# Tuning a nanobody against an Aquisalinus UPF0235 protein

The target is the UPF0235 protein GCM10011342_28160 from Aquisalinus: MPIETIIAVRVQPNASRDAVEGFGPDAAGAPVLRLRITAVPDKGKANKAVVKLLAAATGLPKSAISIIAGDKSRSKTVRFEASPDTVRTALENASKEQGS

The starting binder is a 125-residue nanobody (VHH): QVQLVETGGGLVQAGGSLRLSCAASGRTLSIFLMAWFRQAPGTEREFVALISDEGNTAYADSVKGRFVISRDNDKNMAYLQMNSLKSEDTAIYYCGAVENPARGFGSVRELIEYWGQGTQVTVSS

Predicted structure:
Amino acid sequence: MPIETIIAVRVQPNASRDAVEGFGPDAAGAPVLRLRITAVPDKGKANKAVVKLLAAATGLPKSAISIIAGDKSRSKTVRFEASPDTVRTALENASKEQGS
Amino acid sequence: QVQLVETGGGLVQAGGSLRLSCAASGRTLSIFLMAWFRQAPGTEREFVALISDEGNTAYADSVKGRFVISRDNDKNMAYLQMNSLKSEDTAIYYCGAVENPARGFGSVRELIEYWGQGTQVTVSS
Repeated sequence: MPIETIIAVRVQPNASRDAVEGFGPDAAGAPVLRLRITAVPDKGKANKAVVKLLAAATGLPKSAISIIAGDKSRSKTVRFEASPDTVRTALENASKEQGS
Repeated sequence: QVQLVETGGGLVQAGGSLRLSCAASGRTLSIFLMAWFRQAPGTEREFVALISDEGNTAYADSVKGRFVISRDNDKNMAYLQMNSLKSEDTAIYYCGAVENPARGFGSVRELIEYWGQGTQVTVSS
């Protein structure tokens, strides 16, 4: 059965490296995945970099990943064509290898 | 809260078209992500389509190219245009809404806060 998963993402552009830093709370306490991207804060370039980074981190094709809110914002809502457990596990593993 | 009412269901021949409507009351839909789900007997509700408050859409693979989700915030409505209908599209169709989906992590189905009562779509061969 197809399962669509949504997560909140916070993006830091102009970083020294691309990285999945891991989940942490936002101001309201909700879980947010923090990303670093080397791309400049141009909305089109930043959004492409986010999808590319998340595809590499999850092993999902880019077509299974899209930004559905926050196109011009550092706070984005991202859709994955995969189960929540698959997405969570992949992103947590990636953050252990990339973040610190 | 929000109350959602689906209309437009019915009996249609395979290959035909049908347009479902979802009317909201209580609050404006402009800040909500809207989604359509469907349920055939003996199955769980399955994702069909979503449209974010910013107008971004996503579709289940089984309906891509045939179904179009849209919204009209002025009328507090969401719509599902269903074209090239097949017998496997037969189901009860549910409209769902969630405010600020970025506050959660989960499947779209699990994040939905408000559901309609459903409308039956039956596709005959």

The site spans several target strands, a loop and a helix. The binder's CDR2 loop lies against target Ile68 through Asp71. Its CDR3 loop runs along the target strand from Glu4 to Ala8 and reaches the helix bearing Pro84, Val87 and Arg88. Numbering is sequential along each chain and follows no antibody scheme.

Nothing here is measured: structures and outcomes alike come from a prediction model. Each round makes one mutation in the parent sequence, the best binder so far.

## Round 1: G106N

True or false: G106N boosts the binder's affinity for the target?

Result: False; predicted affinity goes down.

Gly106 in CDR3 forms a backbone-to-backbone hydrogen bond with target Ile6. With asparagine, the model cannot place the binder reliably. Glycine's small size and flexibility may be what lets the backbones pair, and it stays.

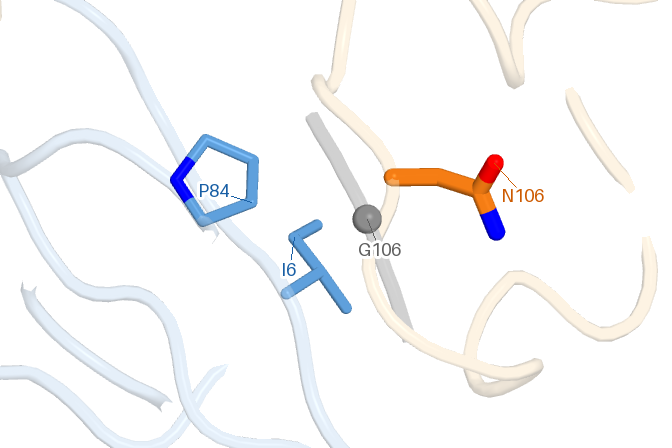
G106N near target Ile6 and Pro84, with the old side chain in gray, the new one in orange and target residues in blue. The close-ups each come from a single predicted structure, whose polar contacts are dashed; the text goes by what most predictions agree on, which may be fewer bonds.

## Round 2: N56K

Would N56K strengthen the binder's grip?

Result: Yes, it strengthens predicted binding.

Asn56 in CDR2 rests against target Ile68 and hydrogen-bonds to its backbone. Lysine gives up that bond, keeps the packing and forms a salt bridge with target Asp71. Its positive charge may also ease the repulsion between Asp71 and binder Glu54. N56K joins the parent sequence.

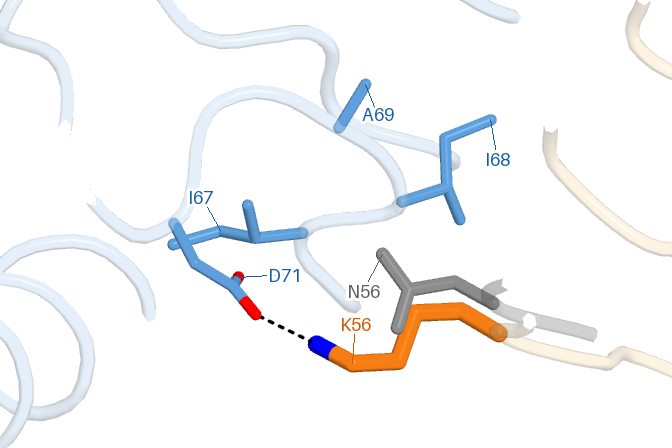
N56K beside target Ile67, Ile68, Ala69 and Asp71.

## Round 3: A102Y

What does A102Y do to the interaction?

Result: Nothing notable; the modelled interaction holds.

Ala102 in CDR3 touches target Ala8 and Thr77. Tyrosine trades Ala8 for target Ala69 and adds a hydrogen bond from its backbone to Thr77, while binder Gly104 pairs with the backbone of Ala8. The extra bonds bring no clear gain, for reasons the contacts do not reveal, so alanine stays.

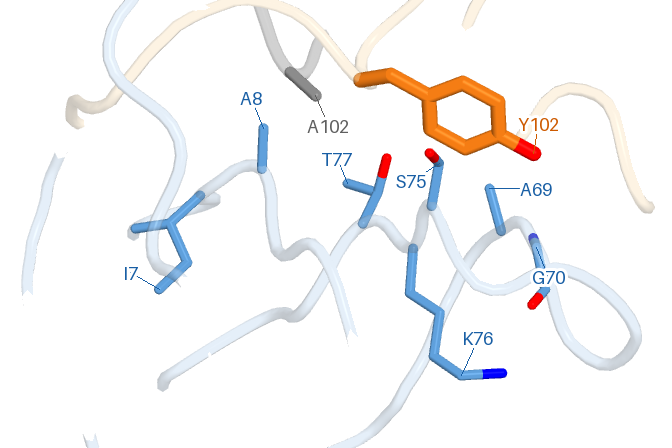
A102Y among target residues including Ala8, Ala69 and Thr77.

## Round 4: L33W

Suppose L33W is swapped in. Is that an upgrade for binding?

Result: No, it is a large predicted downgrade.

Leu33 in CDR1 only grazes target Ile6 and Ile68, yet tryptophan leaves no dependable model of the complex. Light contact need not mean spare room, and the double ring probably crowds the interface. Leucine is retained.

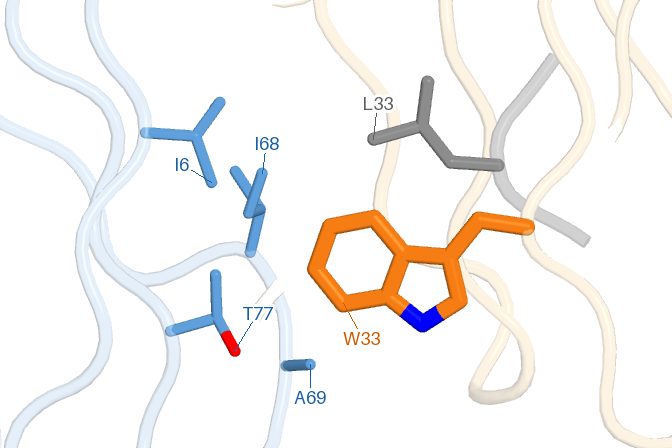
L33W with target Ile6, Ile68, Ala69 and Thr77.

## Round 5: E54M

Does the E54M variant hold the target more tightly?

Result: Seemingly not; its predicted grip loosens sharply.

Glu54 in CDR2 lies against target Ala69 and hydrogen-bonds to the backbone of target Gly70, close to the like-charged Asp71. Methionine removes that repulsion but is a poor hydrogen-bond acceptor, and the binder's placement becomes uncertain. The bond may be worth more than the repulsion costs, particularly with binder Lys56 nearby. Glutamate stays.

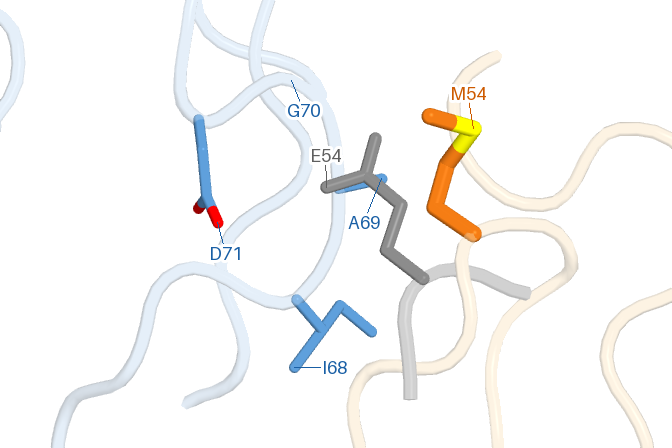
E54M next to target Ile68, Ala69, Gly70 and Asp71.

## Round 6: G106Y

True or false: G106Y raises affinity for the target?

Result: False; computed affinity falls steeply.

The parent's Gly106 pairs with the backbone of target Ile6, whereas the tyrosine variant has no convincing bound arrangement. Both asparagine and the larger tyrosine do harm, suggesting that this position lacks room for a side chain or needs a backbone shape that favors glycine. The mutation is dropped.

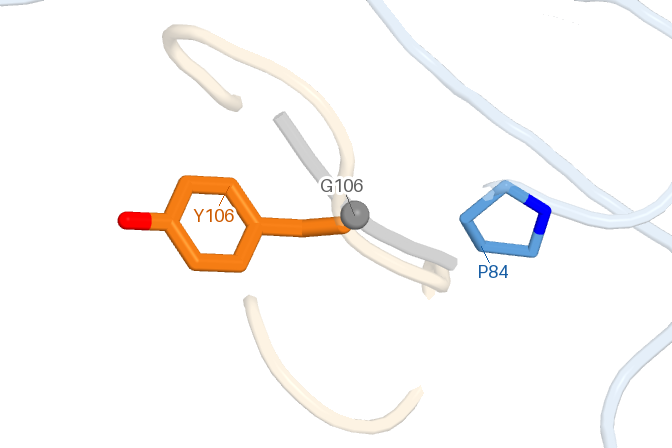
G106Y near target Pro84.

## Round 7: L111V

Would L111V give the binder a stronger grip?

Result: No, it weakens the predicted grip.

Leu111 in CDR3 just brushes target Ile6. With the shorter valine, the model is unsure where the binder sits. So light a contact hardly explains the loss, though leucine may also support the loop's shape. The parent sequence stands.

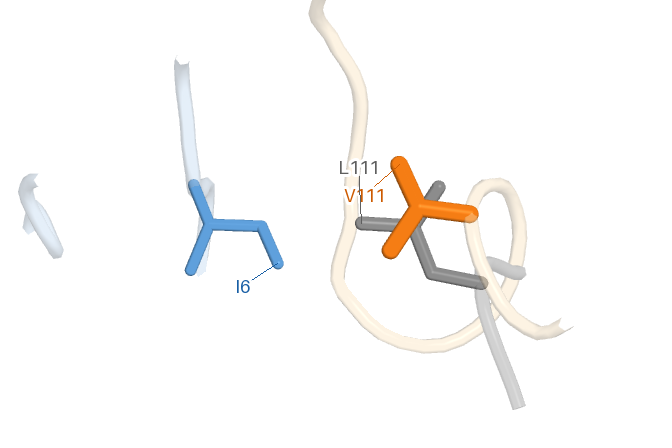
L111V beside target Ile6.

## Round 8: V108H

What does V108H do to the interaction with the target?

Result: It greatly loosens the modelled interaction.

Val108 in CDR3 makes a backbone-to-backbone hydrogen bond with target Glu4 and nestles against both Glu4 and Ile6. Histidine yields no trustworthy complex, perhaps because its larger, more polar ring disturbs the strand pairing that valine suits. Valine is kept.

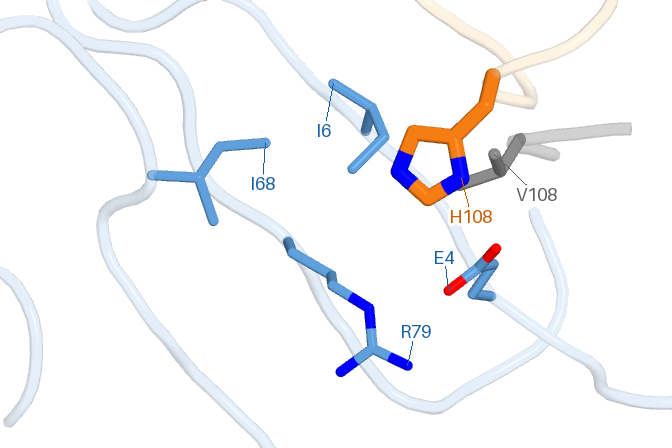
V108H with target Glu4, Ile6, Ile68 and Arg79.

## Round 9: P101L

Suppose the binder carries P101L. Would that improve binding?

Result: No, the prediction is more of a wash.

Pro101 in CDR3 contacts target Ile6, while leucine reaches target Ile68 and Thr77 instead. Binder Gly104 gains a backbone hydrogen bond with target Ala8, but binder Ala102 loses its packing against target Ala8 and Thr77, and binder Lys64 its salt bridge to target Glu81. Gains and losses appear to cancel, and proline stays.

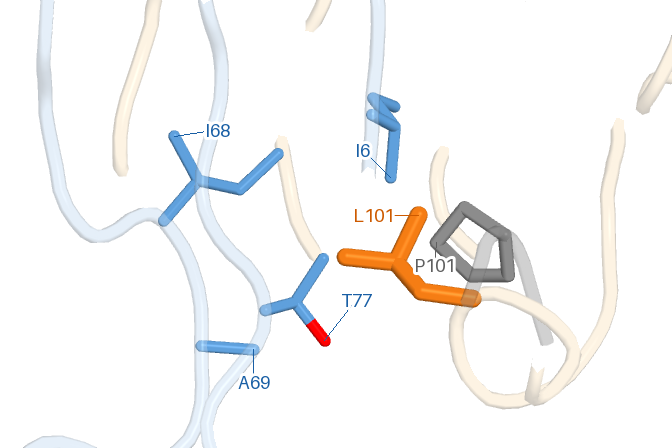
P101L near target Ile6, Ile68, Ala69 and Thr77.

## Round 10: V108R

Does the V108R variant cling more tightly to the target?

Result: Seemingly not; its computed grip is far looser.

Arginine could in principle pair with target Glu4, but the valine's fit against Glu4 and Ile6 gives way to an unresolved interface. As with histidine, bulk and polarity are plausible causes, and nearby target Arg79 may add repulsion. The mutation is set aside.

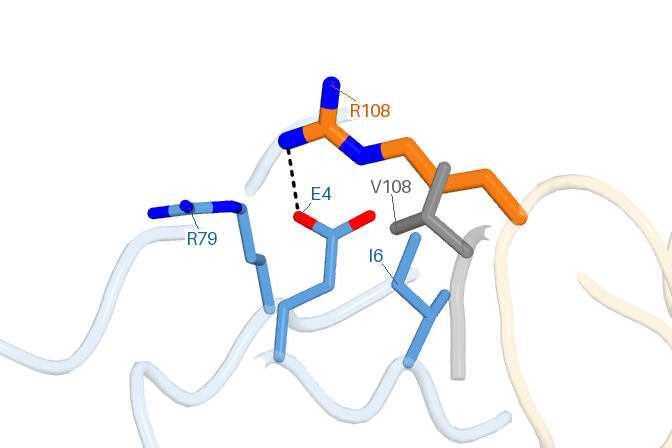
V108R beside target Glu4, Ile6 and Arg79.

## Round 11: S107K

True or false: S107K increases the binder's affinity?

Result: False; affinity is expected to drop.

Ser107 in CDR3 leans on target Pro84, between the binder residues that pair with the target strand. Lysine leaves the docking in doubt, possibly because a long, charged side chain fits badly so near the helix. Serine remains.

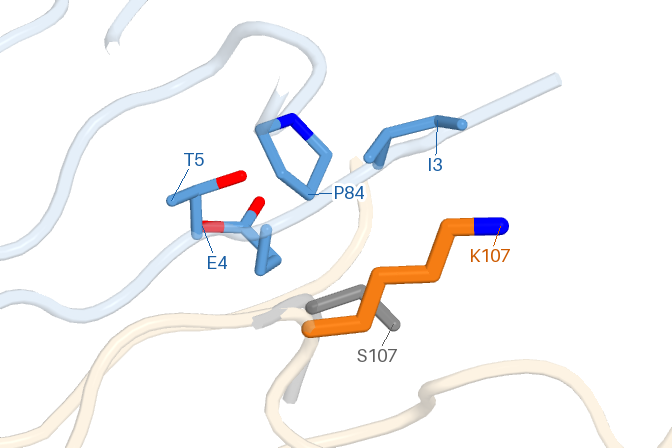
S107K with target Ile3, Glu4, Thr5 and Pro84.

## Round 12: E113Q

Would E113Q strengthen the hold on the target?

Result: No, predicted binding stays roughly where it was.

Neither glutamate nor glutamine at this CDR3 position makes a lasting contact with the target, which probably explains why removing the charge matters little. The parent sequence is unchanged.

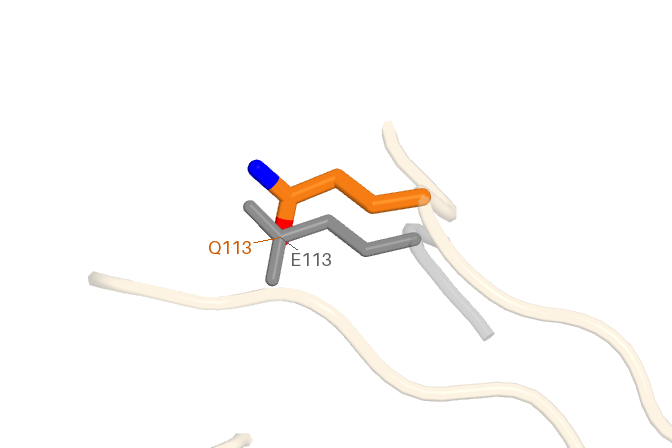
E113Q, with no target residue close enough to be drawn.

## Round 13: A102P

How does A102P affect the interaction?

Result: It tightens the predicted interaction.

Proline keeps the alanine's contacts with target Ala8 and Thr77 and adds target Ile6 and Ile7. Binder Asn100 gains a hydrogen bond to Thr77, although binder Lys64 loses its salt bridge with target Glu81. The compact ring seems to fit along the strand better than tyrosine does, and it may stiffen CDR3. A102P is carried forward.

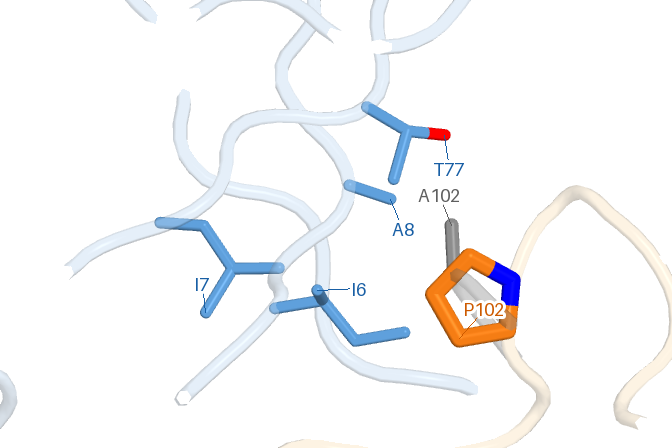
A102P against target Ile6, Ile7, Ala8 and Thr77.

## Round 14: N100L

Suppose N100L goes in. Is that an upgrade?

Result: Yes, it is a predicted upgrade for binding.

Asn100 in CDR3 hydrogen-bonds to target Thr77, whereas leucine only skims target Ile6, Ala69 and Thr77. These faint contacts do not fully explain the gain, but a nonpolar side chain may be easier to bury beside this largely hydrophobic patch. N100L enters the parent sequence.

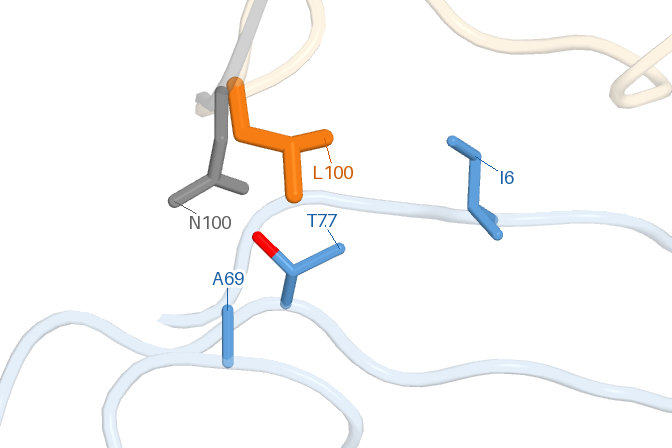
N100L near target Ile6, Ala69 and Thr77.

## Round 15: P101E

Does the P101E variant hold on more tightly?

Result: Seemingly not; its modelled grip loosens greatly.

Binder Pro101 now lightly touches target Ala8 and Thr77. Glutamate finds no stable partner, and neighboring binder Pro102 loses its packing against target Ile6, Ile7 and Thr77. Leucine is tolerated here in an earlier parent, so the trouble may be the charge, or a new reliance on Pro101 to position Pro102. The mutation is discarded.

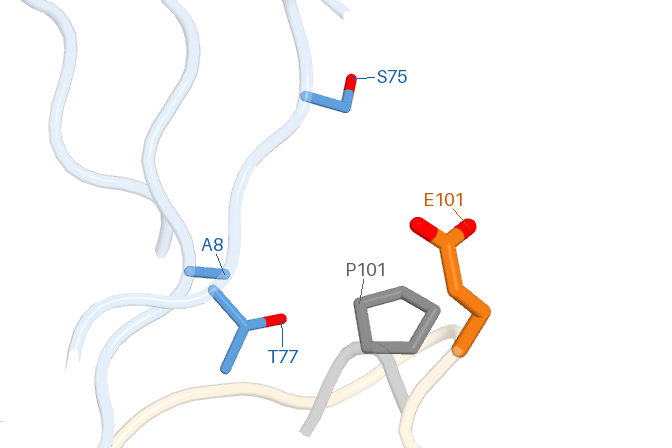
P101E with target Ala8, Ser75 and Thr77.

## Round 16: F105Y

True or false: F105Y boosts affinity?

Result: False; predicted affinity stays level.

Phe105 in CDR3 sits among target Ile7, Phe23, Pro84, Val87 and Arg88. Tyrosine keeps this packing apart from Val87 and hydrogen-bonds to the backbones of Pro84 and Arg88. Meanwhile, binder Gly106 loses its bond to target Ile6, and binder Pro102 its contact with target Thr77. The trade appears even, and phenylalanine stays.

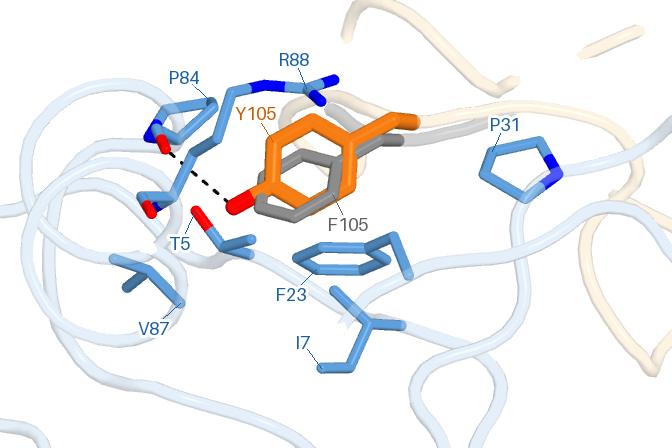
F105Y among target residues including Ile7, Phe23, Pro84, Val87 and Arg88.

## The final design: N56K, N100L and A102P

The best design carries these three mutations and is predicted to bind far better than the starting nanobody: QVQLVETGGGLVQAGGSLRLSCAASGRTLSIFLMAWFRQAPGTEREFVALISDEGKTAYADSVKGRFVISRDNDKNMAYLQMNSLKSEDTAIYYCGAVELPPRGFGSVRELIEYWGQGTQVTVSS

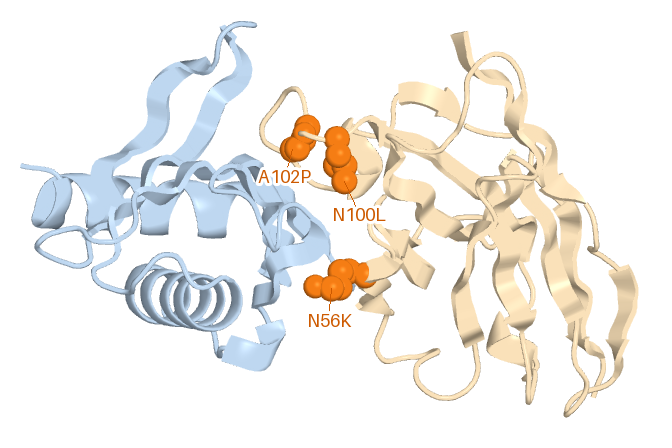
The final complex, with the target in pale blue, the binder in pale orange and the side chains of N56K, N100L and A102P as orange spheres.

## What this target wants from a binder

The predictions favor a CDR3 whose backbone pairs with target Glu4 and Ile6, using glycine at binder position 106, a small serine at 107 and a compact, hydrophobic valine at 108. An aromatic ring at 105, either phenylalanine or tyrosine, suits the pocket by the target helix. Proline at 102 and leucine at 100 suit the patch around target Ile6 and Thr77, and leucine is also preferred over the alternatives tried at 33 and 111.

In CDR2, the predictions favor polar partners: Ser52 and Glu54 to hydrogen-bond with the backbones of target Ile68 and Gly70, and Lys56 to meet target Asp71.

They argue against larger side chains at binder positions 106 to 108, tryptophan at 33, a shorter side chain at 111, a negative charge at 101, and giving up the hydrogen bond at 54 to remove a charge clash. New hydrogen bonds alone do not ensure better predicted binding, so weigh each against what the rest of the loop loses.